# A nanobody against a RelE family toxin

The target is a RelE family toxin from a type II toxin-antitoxin system of Rhodoluna limnophila. The site is a largely helical stretch near its N-terminus, where leucines lie among polar and charged residues.

Target sequence: MPQYTVEYRASAQRALLTELPLKIALAAEAFINGPLRENPQRVGKKLGKEFSRLWSARLATYRIIYEIREEQIVIVVVDVRHRAHVYAARRITG

Starting nanobody: QVQLVESGGGLVQAGGSLRLSCAASGALSGFFLMTWFRQAPGKEREFVAAVMISGGVTTYLPSVKGRFTISRDNAKNTVYLQMSSLKPEDTAVYYCGGLAKDSTSDGNEYDYWGQGTQVTVSS

Computed backbone of the complex, before any changes:
Amino acid sequence: MPQYTVEYRASAQRALLTELPLKIALAAEAFINGPLRENPQRVGKKLGKEFSRLWSARLATYRIIYEIREEQIVIVVVDVRHRAHVYAARRITG
Amino acid sequence: QVQLVESGGGLVQAGGSLRLSCAASGALSGFFLMTWFRQAPGKEREFVAAVMISGGVTTYLPSVKGRFTISRDNAKNTVYLQMSSLKPEDTAVYYCGGLAKDSTSDGNEYDYWGQGTQVTVSS
């Protein structure tokens, strides 16, 4: 059974529902509610630097950016963005 | 094979309200995404609102945000679009589209579409 509850920040909501190609959005949802939910530390890596509370998991040329709130047992999906934009992209504010 | 049927359209004066329904012949839990689009004569189809069936996350076309609300009732296998403060520019045929969780399409098409319901807002 999945251990974590998944929440979505506004930028992740927009990506999944309108901005991403439909096939990428579908694959991202499946990954988020499957492998990511089951073991978020295993499937991703911490970003580091100014994004030290954030994690990144791979999905083709895209990255799923998330935060793990261990006390609440919640994964907060912050964004889904192209690999090239993870560190050079705009501030991740949620 | 799932079928989607829209209803609830009609003629309404500006400022009025309508609730559209998109009834699915199968369980909503089989869908990832249910979306309302609209198309006025001579114009391209325009995104209006979407709901992610798992979790109920929604997003809206900016010009309708605050006036329209998308929702779902999993027990009735129905997605709704509550429209209020209607304007003449909202006049269009409204369609619902569904993207299944197990979709095998090659990417950028919804799996199911309804036939549409006409909304006409008079001044």
């Amino acid at each position: 059974m999945p251990q974590y509850t998944v929440e979505y920040r506004a930028s992740a909501q927009r990506a999944l529902l309108t901005e991403l190609p439909l096939k990428i959005a579908l694959a991202a949802e499946a990954f988020i509610n499957g492998p990511l939910r089951e073991n978020p530390q295993r499937v991703g890596k911490k970003l580091g630097k100014e994004f030290s509370r954030l994690w990144s998991a791979r999905l083709a040329t895209y990255r799923i950016i998330y935060e793990i709130r261990e006390e609440q047992i919640v994964i907060v999906v912050v964004d889904v963005r192209h690999r090239a934009h993870v560190y050079a992209a705009r501030r991740i504010t949620g | 094979q799932v079928q989607l049927v829209e209803s609830g359209g009609g003629l309404v004066q500006a400022g009025g309200s309508l609730r559209l329904s998109c009834a699915a012949s199968g369980a909503l839990s089989g869908f990832f995404l249910m979306t309302w689009f609209r198309q006025a004569p001579g114009k391209e189809r325009e995104f209006v609102a979407a709901v992610m069936i798992s979790g109920g996350v929604t997003t809206y076309l900016p010009s309708v945000k605050g006036r329209f609300t998308i929702s779902r009732d999993n027990a009735k296998n129905t997605v709704y679009l509550q429209m209020s403060s209607l304007k003449p520019e909202d006049t269009a045929v409204y369609y619902c589209g569904g993207l299944a969780k197990d979709s095998t399409s090659d990417g950028n098409e919804y799996d199911y579409w309804g036939q549409g319901t006409q909304v006409t807002v008079s001044s």

Numbering runs sequentially along each chain and follows no antibody scheme. All structures and binding changes here come from computation, not laboratory measurement. The starting design has no reliably modelled placement on the target, and each candidate makes one mutation in the best design so far.

## The CDR3 and CDR1 loops

If the binder takes on S103->N in CDR3, its engagement with the target is expected to be impaired. Neither version docks convincingly, so no contact explains the decline, and serine stays.

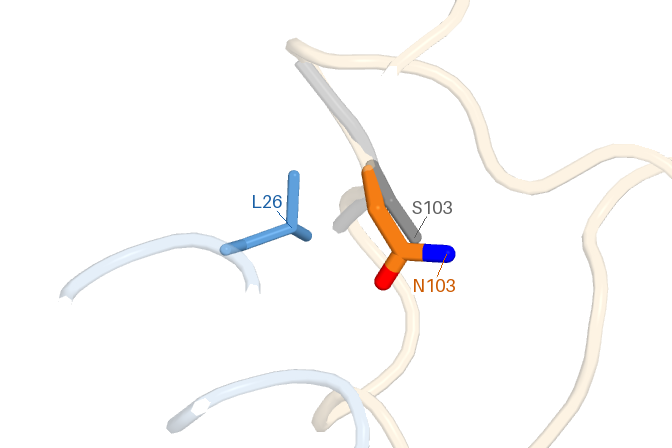
S103->N near target L26, with the old binder laid onto the new pose; old side chains are gray, new ones orange and target residues blue. These views use one predicted model apiece and draw its polar contacts as dashes; the text goes by what most predictions agree on, which may be fewer bonds.

The F32->Y variant, in CDR1, is predicted to bind less strongly. Tyrosine adds a hydroxyl to the ring, but with both placements uncertain, its effect cannot be traced. Phenylalanine is retained.

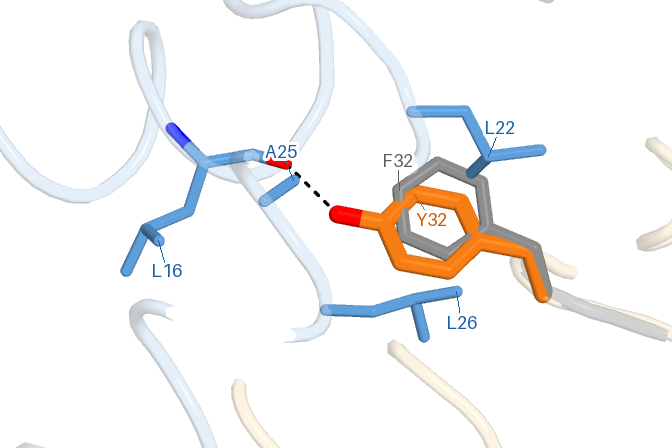
F32->Y near target L16, L22, A25 and L26, with the old binder laid onto the new pose.

For K101->R in CDR3, predicted binding is higher. A defined pose emerges, with a salt bridge from the arginine to target E29. Both side chains are positive, but arginine reaches farther and can offer a carboxylate paired hydrogen bonds, which may anchor the complex. R101 is carried forward.

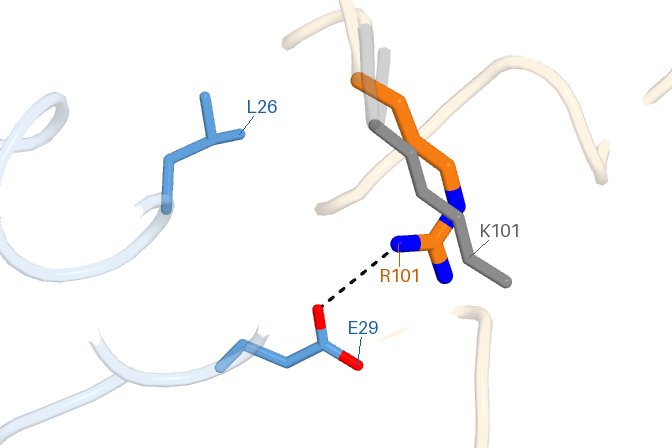
K101->R with target L26 and E29.

## CDR1 and the target's leucines

Set against the best design so far, the L33->N variant is predicted to bind tighter. Leucine only rests against target L17, whereas asparagine keeps that contact and adds a hydrogen bond to its backbone. The pose also shifts: binder F32 gains target L22, M52 gains L17, and S54 hydrogen-bonds to E29. Contacts from binder F32, M52 and Y110 to target E29, Y8 and L22, respectively, disappear. The benefit may come from the new bond, the reseating or both, and N33 is kept.

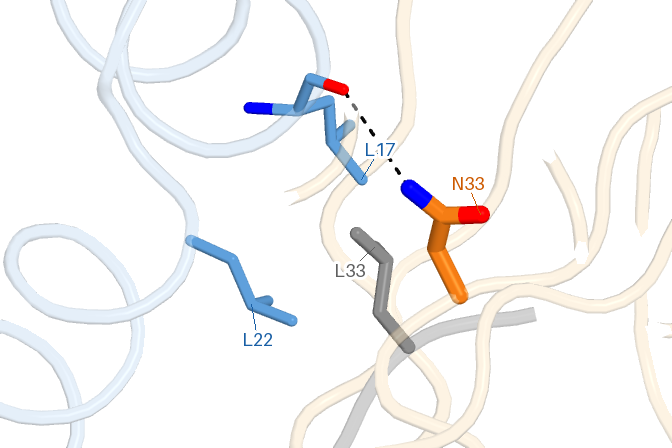
L33->N with target L17 and L22.

With F32->H, modelled binding holds about level. Phenylalanine lies against target L16, L22, A25 and L26. Histidine keeps L22 and L26, adds L17 and hydrogen-bonds to the backbone of L16, while binder N33 loses its backbone bond. These changes may roughly cancel, and F32 stays.

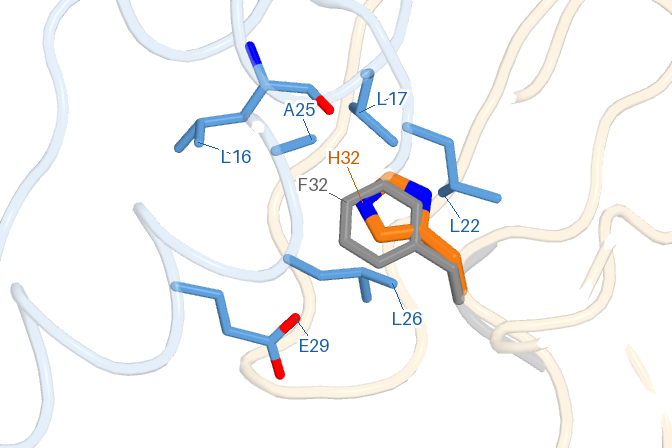
F32->H with target L16, L17, L22, A25, L26 and E29.

One would expect the F32->I variant to bind much more weakly than the best design so far. The ring's packing gives way to an uncertain placement. Isoleucine is hydrophobic, but its branched shape perhaps fits poorly where a flat ring lies.

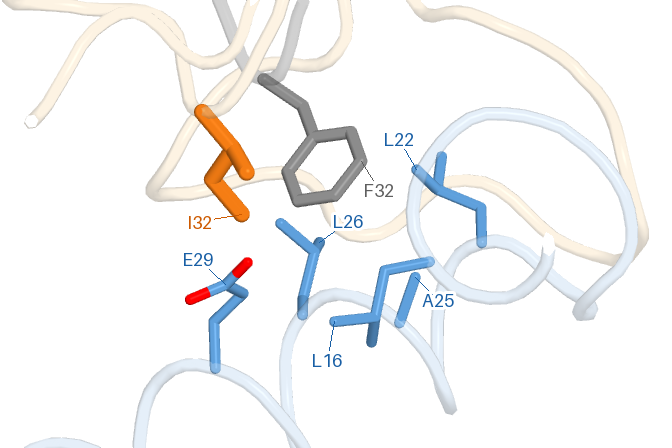
F32->I with target L16, L22, A25, L26 and E29.

## CDR2 and CDR3 around the leucine patch

If the binder takes on T59->Y in CDR2, its engagement is expected to be severely impaired. Threonine fits against target R14 and L17, while the tyrosine variant finds no dependable pose. The larger side chain may simply lack room beside the helix.

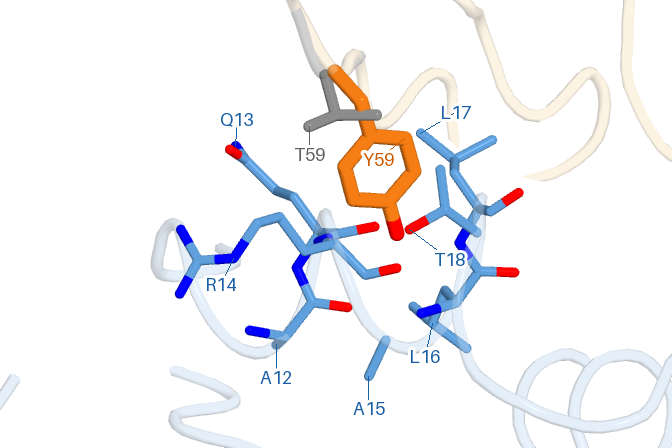
T59->Y near target Q13, R14, L17 and T18, with the variant laid onto the earlier pose.

The R101->K variant is predicted to bind far less strongly. Arginine lies along target L26 while pairing with E29, and restoring lysine leaves the complex ill-defined, even with binder N33 present. Positive charge alone appears insufficient.

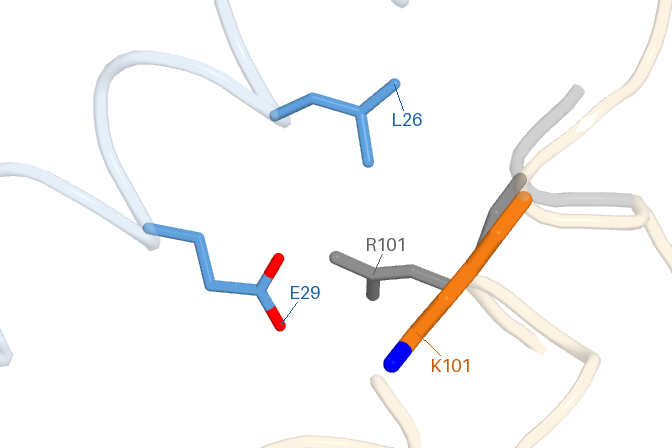
R101->K near target L26 and E29, with the variant laid onto the earlier pose.

For D106->P in CDR3, predicted binding is lower. Aspartate touches target P21 and hydrogen-bonds to the backbone of L22 and K23, partly through its own backbone. Proline, which stiffens a loop and lacks a backbone NH, only grazes K23. The pose moves: binder F32 exchanges target L22 for E29, and N33 leaves L17. New contacts from binder M52 to target Y8 and from N108 to P21 apparently do not compensate.

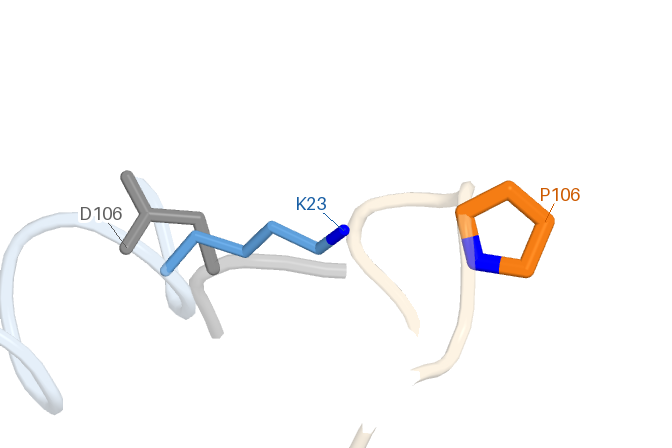
D106->P near target K23, with the old binder laid onto the new pose.

Against the best design so far, the D106->W variant is predicted to bind far more weakly. Tryptophan leans on target K23 in place of aspartate's contacts, and binder M52 picks up target E29. The bulky ring may keep this turn from settling beside the target's backbone.

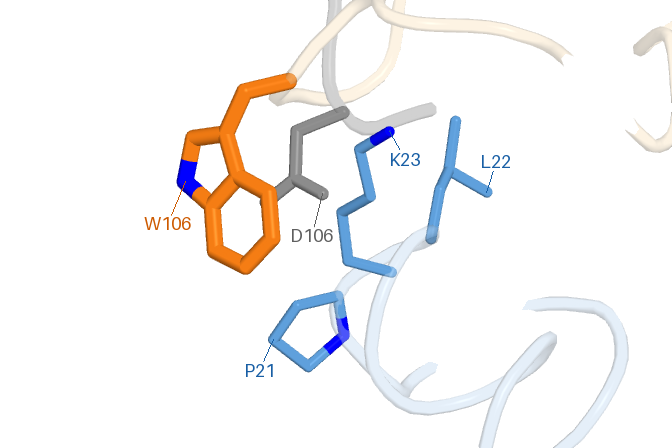
D106->W with target P21, L22 and K23.

With R101->P, computed binding worsens sharply, and the docking becomes unreliable. Proline can supply neither the salt bridge to target E29 nor a long side chain to lay on L26, and it may also distort CDR3.

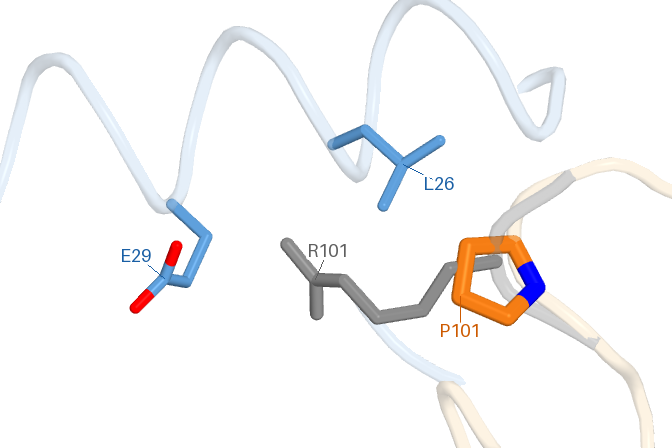
R101->P with target L26 and E29.

## Around target L17 and E29

One would expect the N33->R variant to bind much more weakly than the best design so far. Yet arginine, like asparagine, touches target L17 and hydrogen-bonds to its backbone, so the contacts do not explain the loss. Its size or charge may be hard to accommodate here.

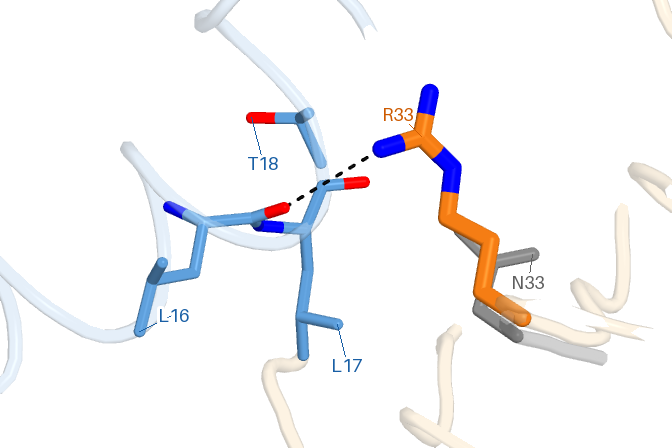
N33->R with target L16, L17 and T18.

If the binder takes on M52->H in CDR2, its engagement is expected to be greatly impaired. Methionine nestles against target L17, whereas histidine yields no trustworthy placement. A rigid, polar ring is plausibly a poor substitute for a flexible, nonpolar chain beside that leucine.

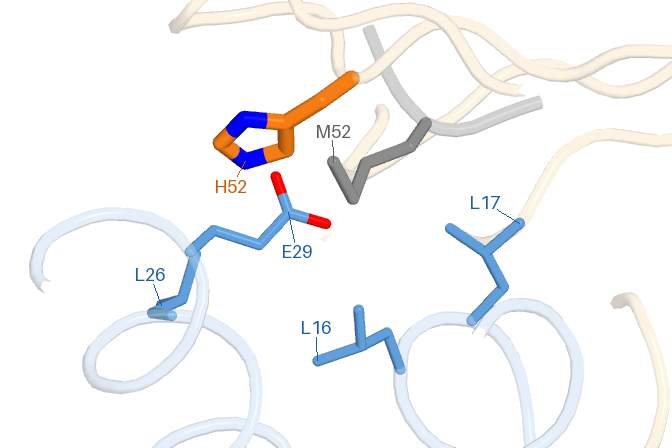
M52->H with target L16, L17, L26 and E29.

The R101->Q variant is predicted to bind far less strongly, and again no clear pose survives. Glutamine can donate hydrogen bonds, but it is shorter and cannot form a salt bridge with target E29. Together with lysine and proline, it suggests that both arginine's charge and its shape matter.

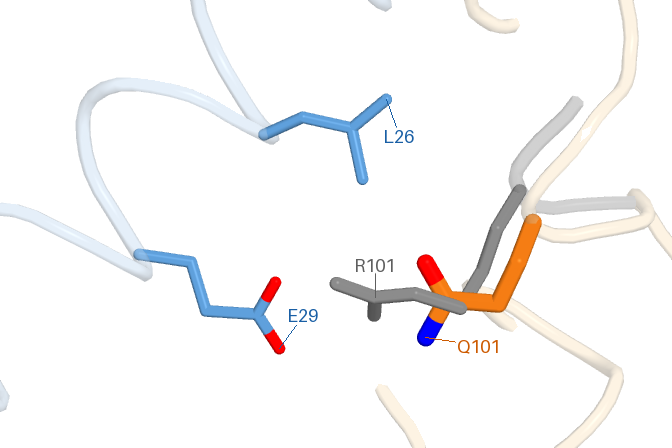
R101->Q near target L26 and E29, with the variant laid onto the earlier pose.

## Around target L22

For F32->V, predicted binding is much lower, and the binder's position becomes uncertain. Valine is branched like isoleucine and smaller still, so it probably cannot span target L16, L22, A25 and L26 as the ring does.

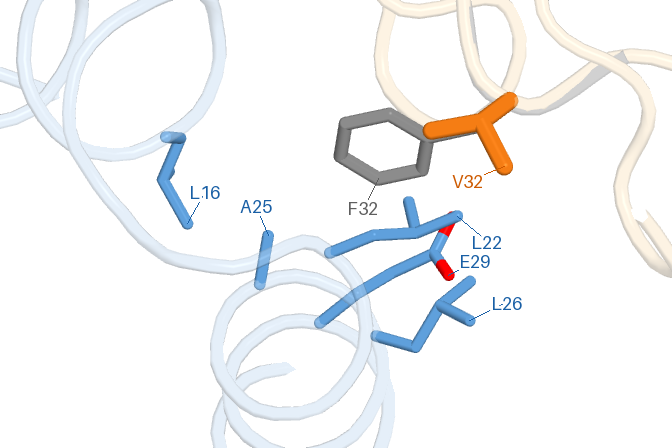
F32->V near target L16, L22, A25, L26 and E29, with the variant laid onto the earlier pose.

The D106->N variant and the best design so far are predicted to bind about equally. This is despite asparagine making no consistent target contact and binder L99 losing target L22. Aspartate's charge and hydrogen bonds thus seem dispensable, so proline and tryptophan may do their harm through loop shape or bulk. D106 stays.

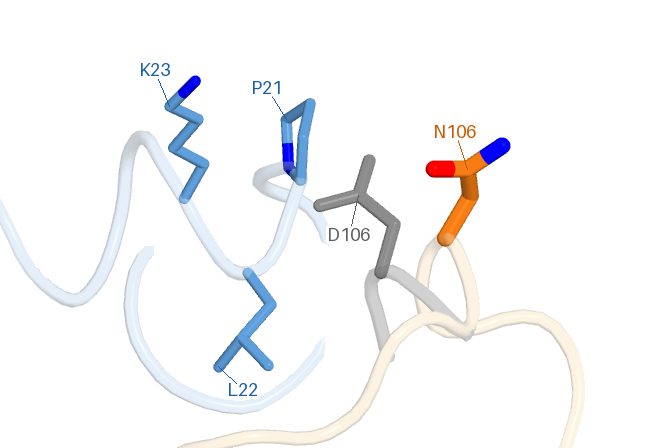
D106->N with target P21, L22 and K23.

With F32->L, modelled binding worsens steeply. Phenylalanine's fit among the target's leucines is replaced by a poorly defined complex. Leucine is hydrophobic but offers no flat face, which supports the inference that ring shape matters here.

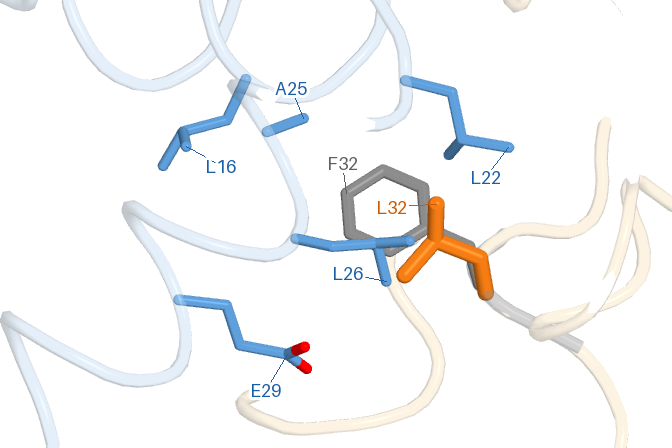
F32->L near target L16, L22, A25, L26 and E29, with the variant laid onto the earlier pose.

One would expect the L99->R variant, in CDR3, to bind much more tightly than the best design so far. Leucine only contacts target L22. Arginine preserves that packing and also reaches the backbone of L17 with a hydrogen bond, which binder N33 gives up. Binder F32 gains target E29, G107 forms a backbone-to-backbone hydrogen bond with L22, and V57 loses L17. Arginine seems to suit the spot by combining a nonpolar stem with a hydrogen-donating tip, and R99 is carried forward.

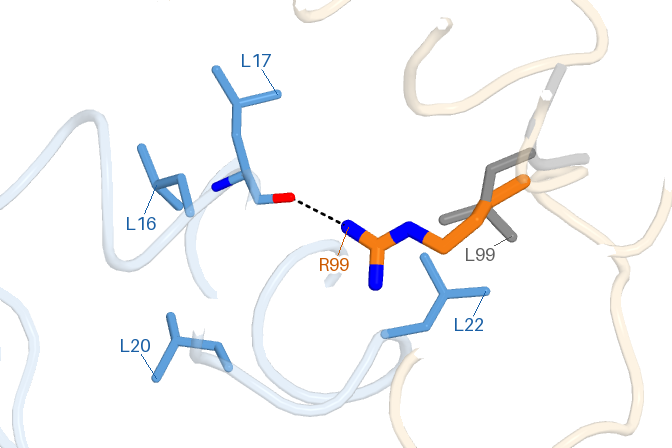
L99->R with target L16, L17, L20 and L22.

If the binder now takes on F32->L with R99 in place, its engagement is expected to be impaired. Phenylalanine covers target L22, A25, L26 and E29, while leucine keeps only L22 and L26. Binder M52 gains target E29, and R99 hydrogen-bonds to the backbone of L16. The pose survives this time, perhaps steadied by R99, but F32 remains preferred.

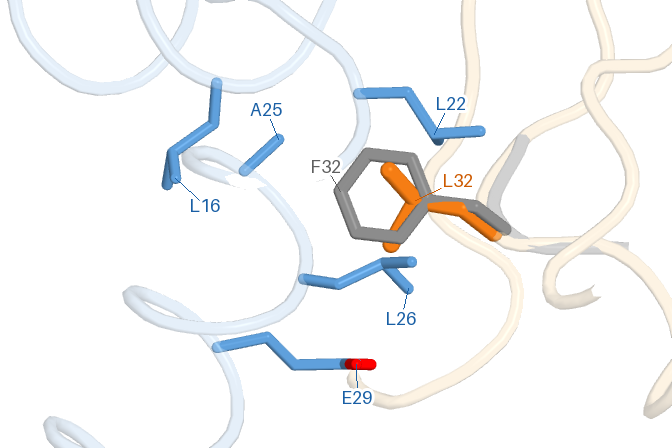
F32->L in the R99 design, with target L16, L22, A25, L26 and E29.

## The whole interface

The best design overall combines K101->R, L33->N and L99->R. It has a confidently modelled interface and is predicted to bind far better than the start.

Final sequence: QVQLVESGGGLVQAGGSLRLSCAASGALSGFFNMTWFRQAPGKEREFVAAVMISGGVTTYLPSVKGRFTISRDNAKNTVYLQMSSLKPEDTAVYYCGGRARDSTSDGNEYDYWGQGTQVTVSS

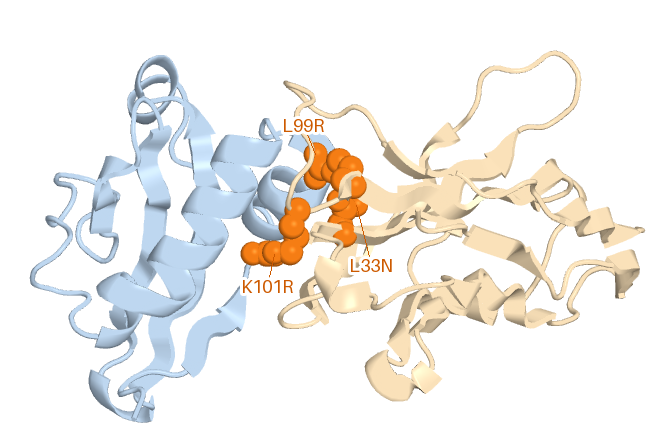
The final complex, with the target pale blue, the binder pale orange and the side chains that differ from the start as orange spheres.

The predictions favor a binder that covers the target's leucines and meets the polar groups beside them. Arginine at binder position 101 pairs with target E29 and lies on L26, while arginine at 99 joins L22 to the backbone of L17. Position 32 favors a flat ring over L22, A25 and L26: phenylalanine, with histidine comparable in the one setting tried. Around target L17, the preferred binder residues are a compact asparagine at 33, a flexible methionine at 52 and a small threonine at 59.

Other binder positions contribute contacts but are untested. S54 hydrogen-bonds to target E29, and G107 and N108 to the target's backbone, while F47, A50 and V57 add packing.

The predictions argue against branched aliphatic side chains at binder position 32, lysine, glutamine or proline at 101, arginine at 33, histidine at 52 and tyrosine at 59. At 106, they favor a small polar residue, aspartate or asparagine, over proline or tryptophan.